Minibinder design against an AraC family transcriptional regulator from Conexibacter

Target sequence: MQRPDTVHTRTQLYARAIEIVEREHGTQIEIDAVAARLTTSRRQLQRAFTEIGRTTFRRHLTAVRMANAARLLTDPSLTVGAVARRVGYSQQAQFAKSFRAHFGSLPSEYRRERIVVAVR

Starting binder, 91 residues: SKEEKLLKKMKRKGMEYIIKVAYKRGVPFDKIMIKLFAEDYDAIIKALGLSKKEGKKMMKKVMKREMRAMKKAMAGEDEDEDEDEDEDEDE

Structure prediction before any mutation:
Amino acid sequence: MQRPDTVHTRTQLYARAIEIVEREHGTQIEIDAVAARLTTSRRQLQRAFTEIGRTTFRRHLTAVRMANAARLLTDPSLTVGAVARRVGYSQQAQFAKSFRAHFGSLPSEYRRERIVVAVR
Amino acid sequence: SKEEKLLKKMKRKGMEYIIKVAYKRGVPFDKIMIKLFAEDYDAIIKALGLSKKEGKKMMKKVMKREMRAMKKAMAGEDEDEDEDEDEDEDE
Repeated sequence: MQRPDTVHTRTQLYARAIEIVEREHGTQIEIDAVAARLTTSRRQLQRAFTEIGRTTFRRHLTAVRMANAARLLTDPSLTVGAVARRVGYSQQAQFAKSFRAHFGSLPSEYRRERIVVAVR
Repeated sequence: SKEEKLLKKMKRKGMEYIIKVAYKRGVPFDKIMIKLFAEDYDAIIKALGLSKKEGKKMMKKVMKREMRAMKKAMAGEDEDEDEDEDEDEDE
């Protein structure tokens, strides 16, 4: 029959969208391009983020970038600047500001705490 | 690769369940996503306001959905979006 639960359908759309964002957060990803790839409209995708995710596309992207940055900071072969670029920041200062706002410490401080523990 | 696509589909189905739990509990998924990426499931359970018992039940459902998705994909069944027949098993 033809009565899919709207919550179910938007949950599937949202899950597909955040999977793309997770994979491609290091690029200049935009909601219009994601919507086109998912064969949906910008408005339907915006609705999925607000109704299901209780967030916006931009806020979600920032959260993904910060989570991945934290993971990459555990790799001592990557400079803080390289981590910033990998997660989509062209300027290390903007990255550091966003990272501190998100985690409460600077990227270098975050890394130092984790590396010190790993050594001894 | 074909194996990478299968794994992604499996993980997406598990994540869909966690999204539904967060949705029902009024928790923004942004707070969950970071913890999920870090595989800090105790933090996810806490953020969702679940007891340890409820959290274990949720994770069993996540695994069950992932296994079901793998089974369907390996059997060559409907690769399109299928109807949600698992609602009666969320208890």

The site was a mostly helical surface of the target, comprising Thr9, Thr11, Gln12, Tyr14, Ala15, Arg16, Ile18, Glu19, Glu22 and Arg23, together with Ile52, Gly53, Arg54, His60, Ala63, Val64 and Ala67. The binder met it with two helices and the loop between them. All structures and binding outcomes described here were computed, not measured.

1. The first mutant carried p.Glu16His. Binder Glu16, in helix 1, had packed against target Gln12 and Ala15. Set against the starting design, its predicted binding was far inferior, and the replacement was dropped. No reliable binding pose emerged. A rigid, mostly neutral ring may have been a poor substitute for the flexible, acidic glutamate.

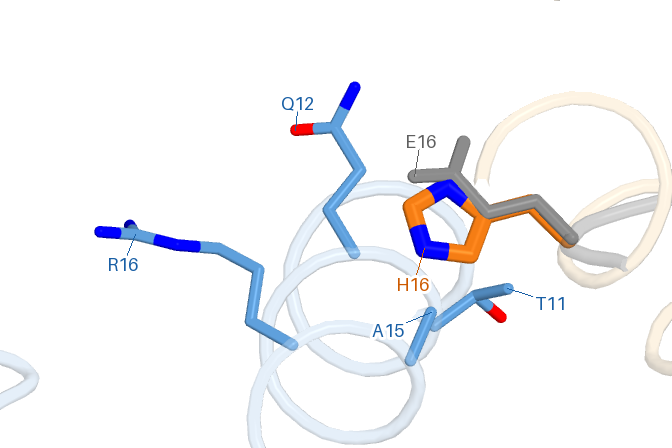
Binder p.Glu16His laid onto the earlier pose near target Thr11, Gln12, Ala15 and Arg16, with the old side chain gray, the new one orange and target residues blue. The close-ups each come from a single predicted structure, whose polar contacts are dashed; the description keeps to bonds found in a majority of the models.

2. In p.Tyr23Asn/p.Phe29Tyr/p.Glu83Asp, both replaced rings came from the interface. Binder Tyr23 had lain against target Val7, Glu51 and Ile52, with a backbone hydrogen bond to Arg54. Binder Phe29 had packed on target Tyr14 and Ile18 and hydrogen-bonded to Gly53, backbone to backbone, while Glu83 in the tail had no lasting contact. The mutant's modelled hold on the target was far looser than the starting design's. Its placement was uncertain, and the loss could not be assigned to any one replacement.

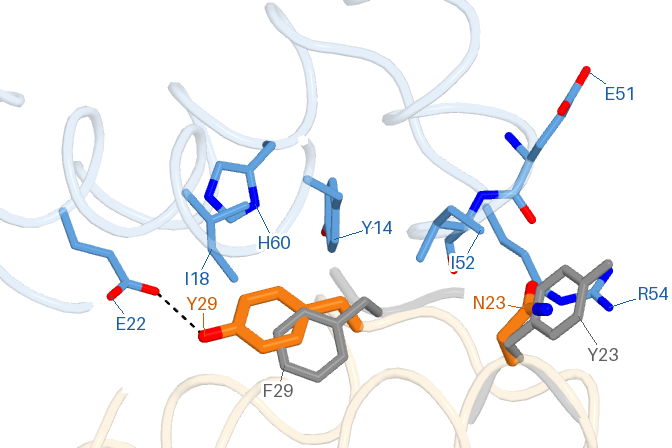
Binder p.Tyr23Asn/p.Phe29Tyr with target Tyr14, Ile18, Glu51, Ile52 and Arg54.

3. The replacement p.Asp30Asn exchanged an acid for its amide in helix 2. Binder Asp30 had hydrogen-bonded to target Thr55 and His60 and packed against Thr55 and Ala63. The mutant was predicted to engage the target far less tightly than the starting design, which remained the running best. It gave no dependable pose. Asparagine has a donor group in place of one acceptor oxygen, which may have mismatched those polar partners.

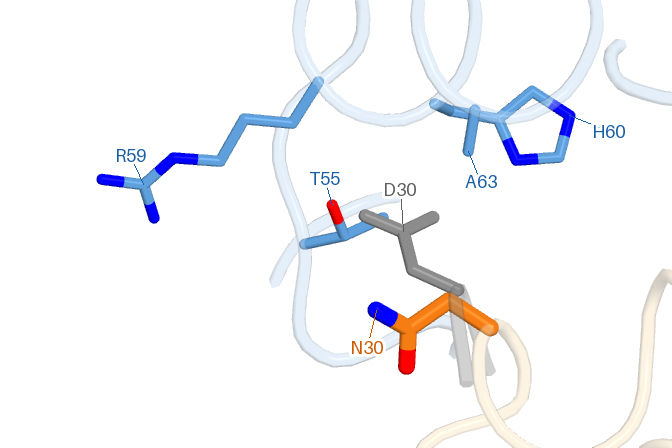
Binder p.Asp30Asn with target Thr55, Arg59, His60 and Ala63.

4. Binder Met33, which had rested on target His60 and Val64 from helix 2, was changed by p.Met33Leu. Introducing it increased predicted affinity, and the mutant became the running best. Leu33 packed on His60 alone, so added contact did not explain the gain. Leucine is similarly hydrophobic but less flexible, and may have cost less to fix in place.

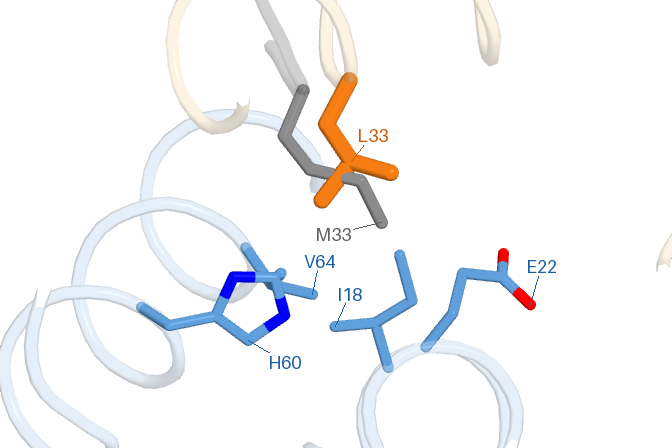
Binder p.Met33Leu with target Ile18, Glu22, His60 and Val64.

5. The next mutant carried p.Lys8Arg in helix 1. In the running best, binder Lys8 had touched target Glu19 and sat near the like charge of Arg23. The mutant looked like a better binder in the predictions, and Arg8 was carried forward with Leu33. Arg8 stayed close to target Arg23 and no longer packed on Glu19, so the contacts offered no clear reason for the improvement.

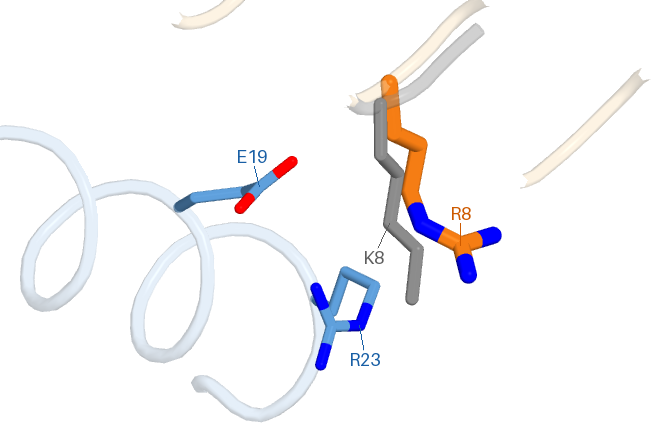
Binder p.Lys8Arg with target Glu19 and Arg23.

6. The mutant p.Arg12Met/p.Glu16Thr/p.Asp80Tyr altered helix 1 and the tail. Binder Arg12 had formed a salt bridge with target Glu19 and packed on Ala15 and the like-charged Arg16. Binder Glu16 had lain against target Thr11, Gln12 and Ala15, and Asp80 had no regular partner. Its computed binding was far inferior to that of the running best. Met12 packed on target Arg16 and Glu19 without a salt bridge, the shorter Thr16 only grazed its neighbours, and Tyr80 stayed unengaged. Binder Arg8 picked up a salt bridge to Glu19, which apparently did not compensate.

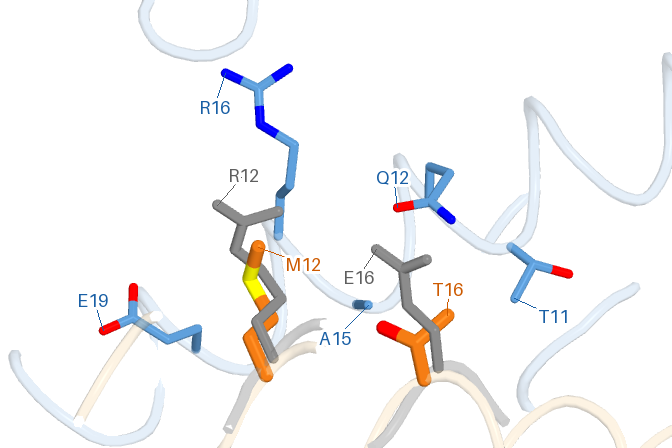
Binder p.Arg12Met/p.Glu16Thr with target Thr11, Gln12, Ala15, Arg16 and Glu19.

7. The replacement p.Lys11Arg fell in helix 1, where binder Lys11 had made no persistent contact with the target. Judged against the running best, the mutant's predicted hold was looser, and lysine was kept. Arg11 found no steady partner either, leaving the decline unexplained by the interface.

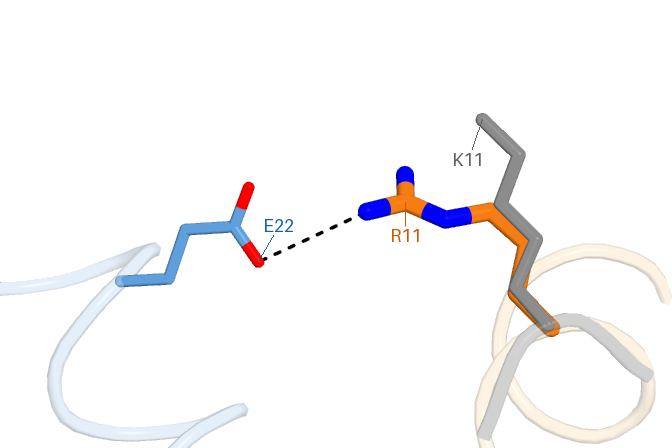
Binder p.Lys11Arg with target Glu22.

8. The combination p.Lys13Ser/p.Glu16His/p.Gly26Asn spanned helix 1 and the following loop. Binder Lys13 had brushed target Gln12, Gly26 had brushed Arg54, and Glu16 had packed on Thr11, Gln12 and Ala15. This binder was predicted to engage the target far less tightly than the running best. Asn26 gained a hydrogen bond to target Arg54, but Ser13 made no steady contact and His16 lost Ala15. Elsewhere, binder Tyr23 lost its backbone bond to Arg54, and Arg12 came away from Ala15 and Arg16. His16 was a plausible contributor, having fared badly alone in mutant 1.

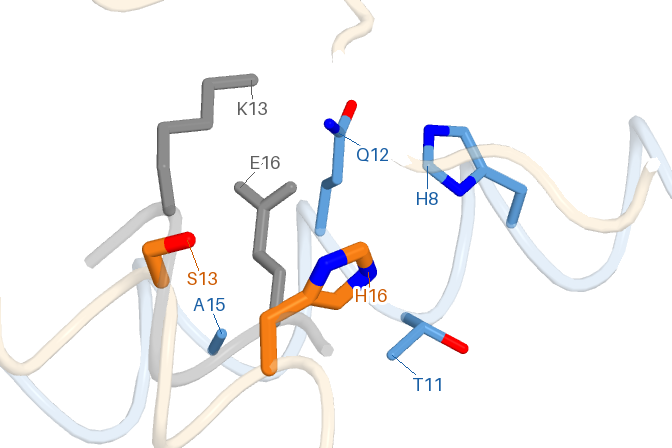
Binder p.Lys13Ser/p.Glu16His with target His8, Thr11, Gln12 and Ala15.

9. The mutant p.Arg12Lys/p.Asp30Val/p.Leu33Met touched both helices. Binder Arg12 had supplied the salt bridge to target Glu19, Asp30 the hydrogen bonds to Thr55 and His60, and Leu33 packing against His60 and, in this model, Val64. Together the replacements greatly decreased predicted affinity, and the set was discarded. Lys12 scarcely reached target Glu19, Val30 packed only on His60, and Met33 lay against Ile18. Binder Glu16 also lost Gln12. Positive charge alone seemed insufficient to keep the bridge at position 12, although the individual effects were not separated.

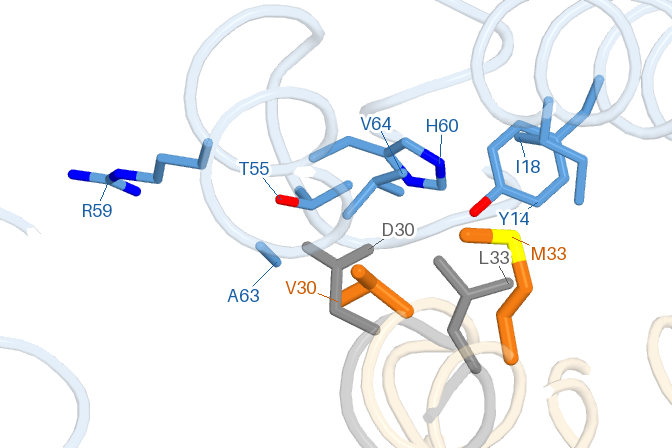
Binder p.Asp30Val/p.Leu33Met with target Ile18, Thr55, His60, Ala63 and Val64.

10. In p.Arg8Leu/p.Lys13Thr/p.Pro28Lys, the outgoing binder residues were Arg8, near target Arg23; Lys13, lightly touching Gln12; and the loop residue Pro28, packed against Arg54. In the modelling, the mutant looked like a far worse binder than the running best. No trustworthy pose was obtained. Lysine at position 28 might have loosened the loop or been repelled by target Arg54, but it was not tested alone.

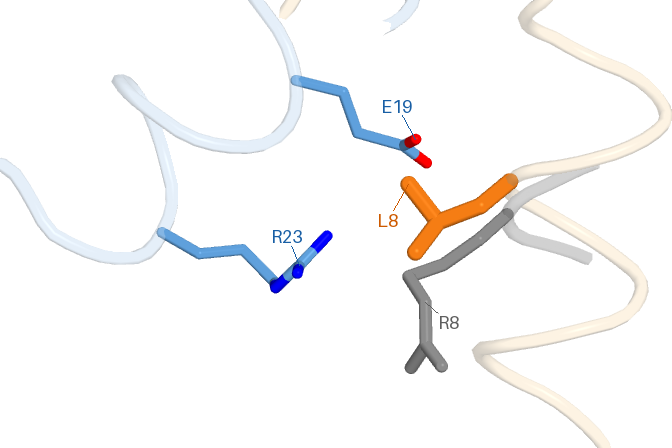
Binder p.Arg8Leu laid onto the earlier pose near target Glu19 and Arg23.

11. The next set was p.Arg8Glu/p.Glu16Leu/p.Ile34Val. Binder Arg8 had been close to target Arg23, Glu16 had rested on Thr11, Gln12 and Ala15, and Ile34 in helix 2 had contacted Ala67. Set against the running best, predicted binding was far inferior. The complex could not be modelled with confidence. Any benefit from placing an acid near target Arg23 may have been outweighed by losing binder Glu16 or shortening Ile34.

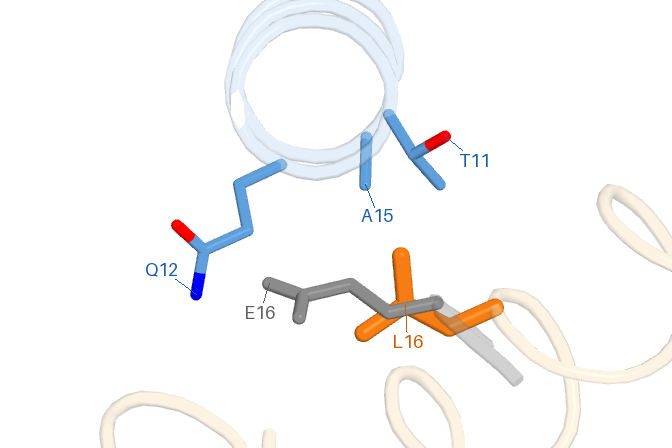
Binder p.Glu16Leu with target Thr11, Gln12 and Ala15.

12. The mutant p.Tyr23Ala/p.Asp30Val/p.Phe37Arg replaced two rings and an acid. Binder Tyr23 had packed on target Val7, Glu51 and Ile52 and bonded to Arg54 through the backbone. Binder Asp30 had hydrogen-bonded to target Thr55 and His60, and Phe37 in helix 2 had lain on Glu22, Val64 and Ala67. The mutant's predicted hold was firmer than the running best's, and all three replacements were carried forward. Ala23 kept the backbone bond without the ring's packing, Val30 packed on target His60 and Ala63, and Arg37 formed a salt bridge with Glu22. Binder Leu33 left His60. The new charge pair was a plausible source of the gain, though no replacement was isolated. Val30 had also appeared in mutant 9, so its value was either dependent on context or masked there.

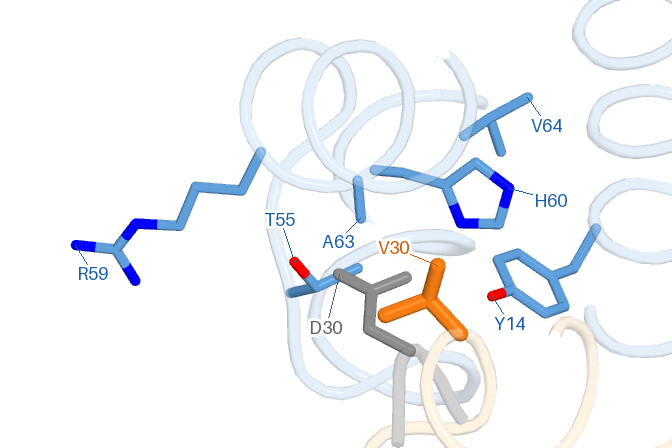
Binder p.Asp30Val with target Thr55, Arg59, His60, Ala63 and Val64.

13. The replacement p.Ala23Pro came late in helix 1, where binder Ala23 had made the backbone hydrogen bond to target Arg54. The mutant was expected to engage the target far less tightly than the running best, and alanine stayed. No convincing pose was found. Proline lacks a backbone amide hydrogen and distorts helices, so it probably disturbed the geometry that both tyrosine and alanine had supported.

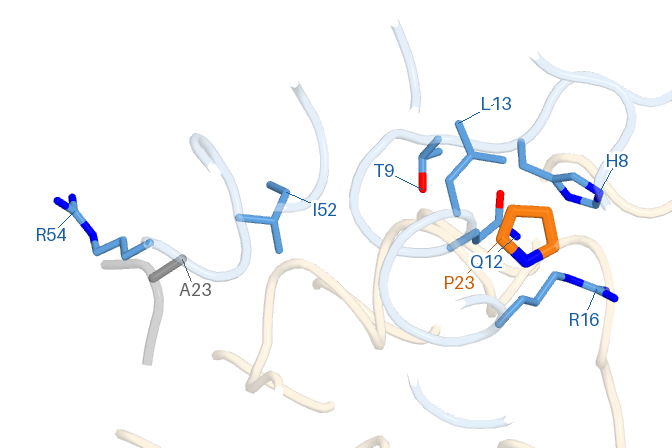
Binder p.Ala23Pro laid onto the earlier pose near target Thr9, Gln12, Ile52 and Arg54.

14. With p.Arg37Tyr, a ring returned to position 37, where the binder's arginine had packed against target Glu22 and formed a salt bridge with it. Introducing it sharply decreased computed affinity, and it was not retained. Tyr37 still packed on Glu22 and hydrogen-bonded to it, while binder Glu16 lost target Thr11. A neutral hydroxyl was apparently no substitute for a positive charge beside this carboxylate.

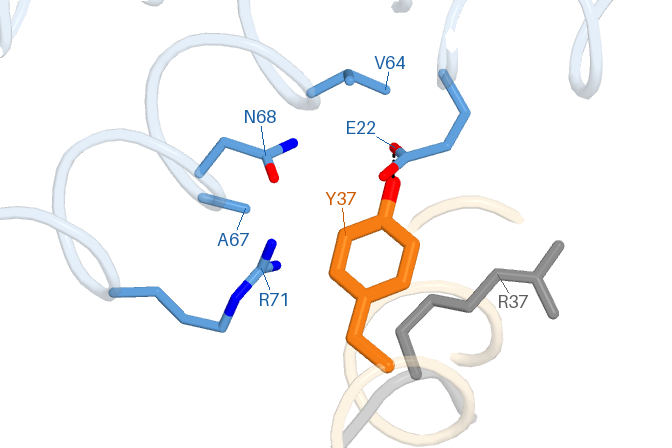
Binder p.Arg37Tyr with target Glu22, Val64, Ala67, Asn68 and Arg71.

15. The replacement p.Phe29Trp enlarged a ring at the start of helix 2. Binder Phe29 had packed on target Tyr14 and Ile18, its backbone bonded to that of Gly53. The mutant looked like a far worse binder than the running best in the predictions. Trp29 kept the packing but lost the Gly53 bond. Binder Arg12 lost its packing on target Glu19, while Leu33 reached Val64. The bulkier ring may have pushed the backbone out of position.

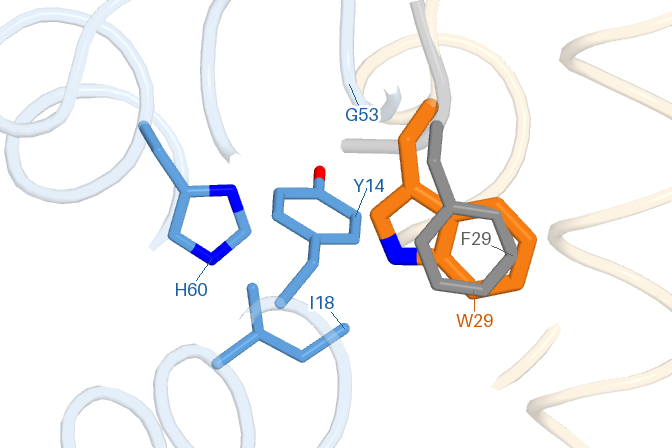
Binder p.Phe29Trp with target Tyr14, Ile18, Gly53 and His60.

16. The replacement p.Phe29Tyr added a hydroxyl to the same binder ring, which had contacted target Tyr14 and Ile18 beside the backbone bond to Gly53. Set against the running best, modelled binding was far inferior. Tyr29 retained only Ile18, and binder Arg12 again lost its packing on Glu19. Binder Leu33 gained target Val64, and Arg37 gained a hydrogen bond to Asn68 but neared the like charge of Arg71. As with tryptophan, the site seemed to have no room for a larger, more polar ring, which may also have contributed in mutant 2.

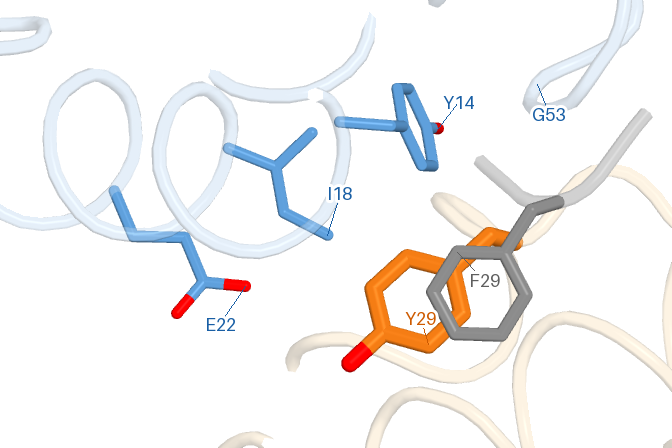
Binder p.Phe29Tyr with target Tyr14, Ile18, Glu22 and Gly53.

The overall best was mutant 12, carrying p.Lys8Arg/p.Tyr23Ala/p.Asp30Val/p.Met33Leu/p.Phe37Arg. It was predicted to bind far better than the starting design, with a confidently modelled interface.

Final binder: SKEEKLLRKMKRKGMEYIIKVAAKRGVPFVKILIKLRAEDYDAIIKALGLSKKEGKKMMKKVMKREMRAMKKAMAGEDEDEDEDEDEDEDE

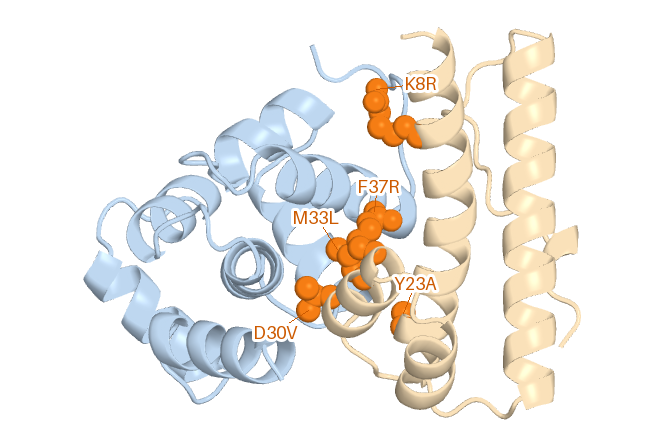
The whole final complex, with the target pale blue, the binder pale orange and side chains differing from the start as orange spheres.

The predictions favored a nonpolar centre flanked by charge pairs. Binder Phe29 suited target Tyr14 and Ile18 while keeping the backbone bond to Gly53. Binder Met15 and Ile19, never varied, covered target Ala15 and its neighbours, and Val30 and Ile34 covered His60, Ala63 and Ala67. Arginines at binder positions 12 and 37 paired with target Glu19 and Glu22. Glutamate was preferred at binder position 16, against target Thr11, Gln12 and Ala15. Alanine sufficed at 23 in the final combination, preserving the backbone bond to target Arg54. Leucine at 33 and arginine at 8 were also favored, for reasons the contacts left unclear.

Among single replacements, the predictions disfavored larger rings at binder position 29, proline at 23, histidine at 16, asparagine at 30, tyrosine in place of Arg37 and, less strongly, arginine at 11. Mutants that lost the modelled backbone bond to target Gly53 or Arg54 fared poorly even when they gained contacts elsewhere.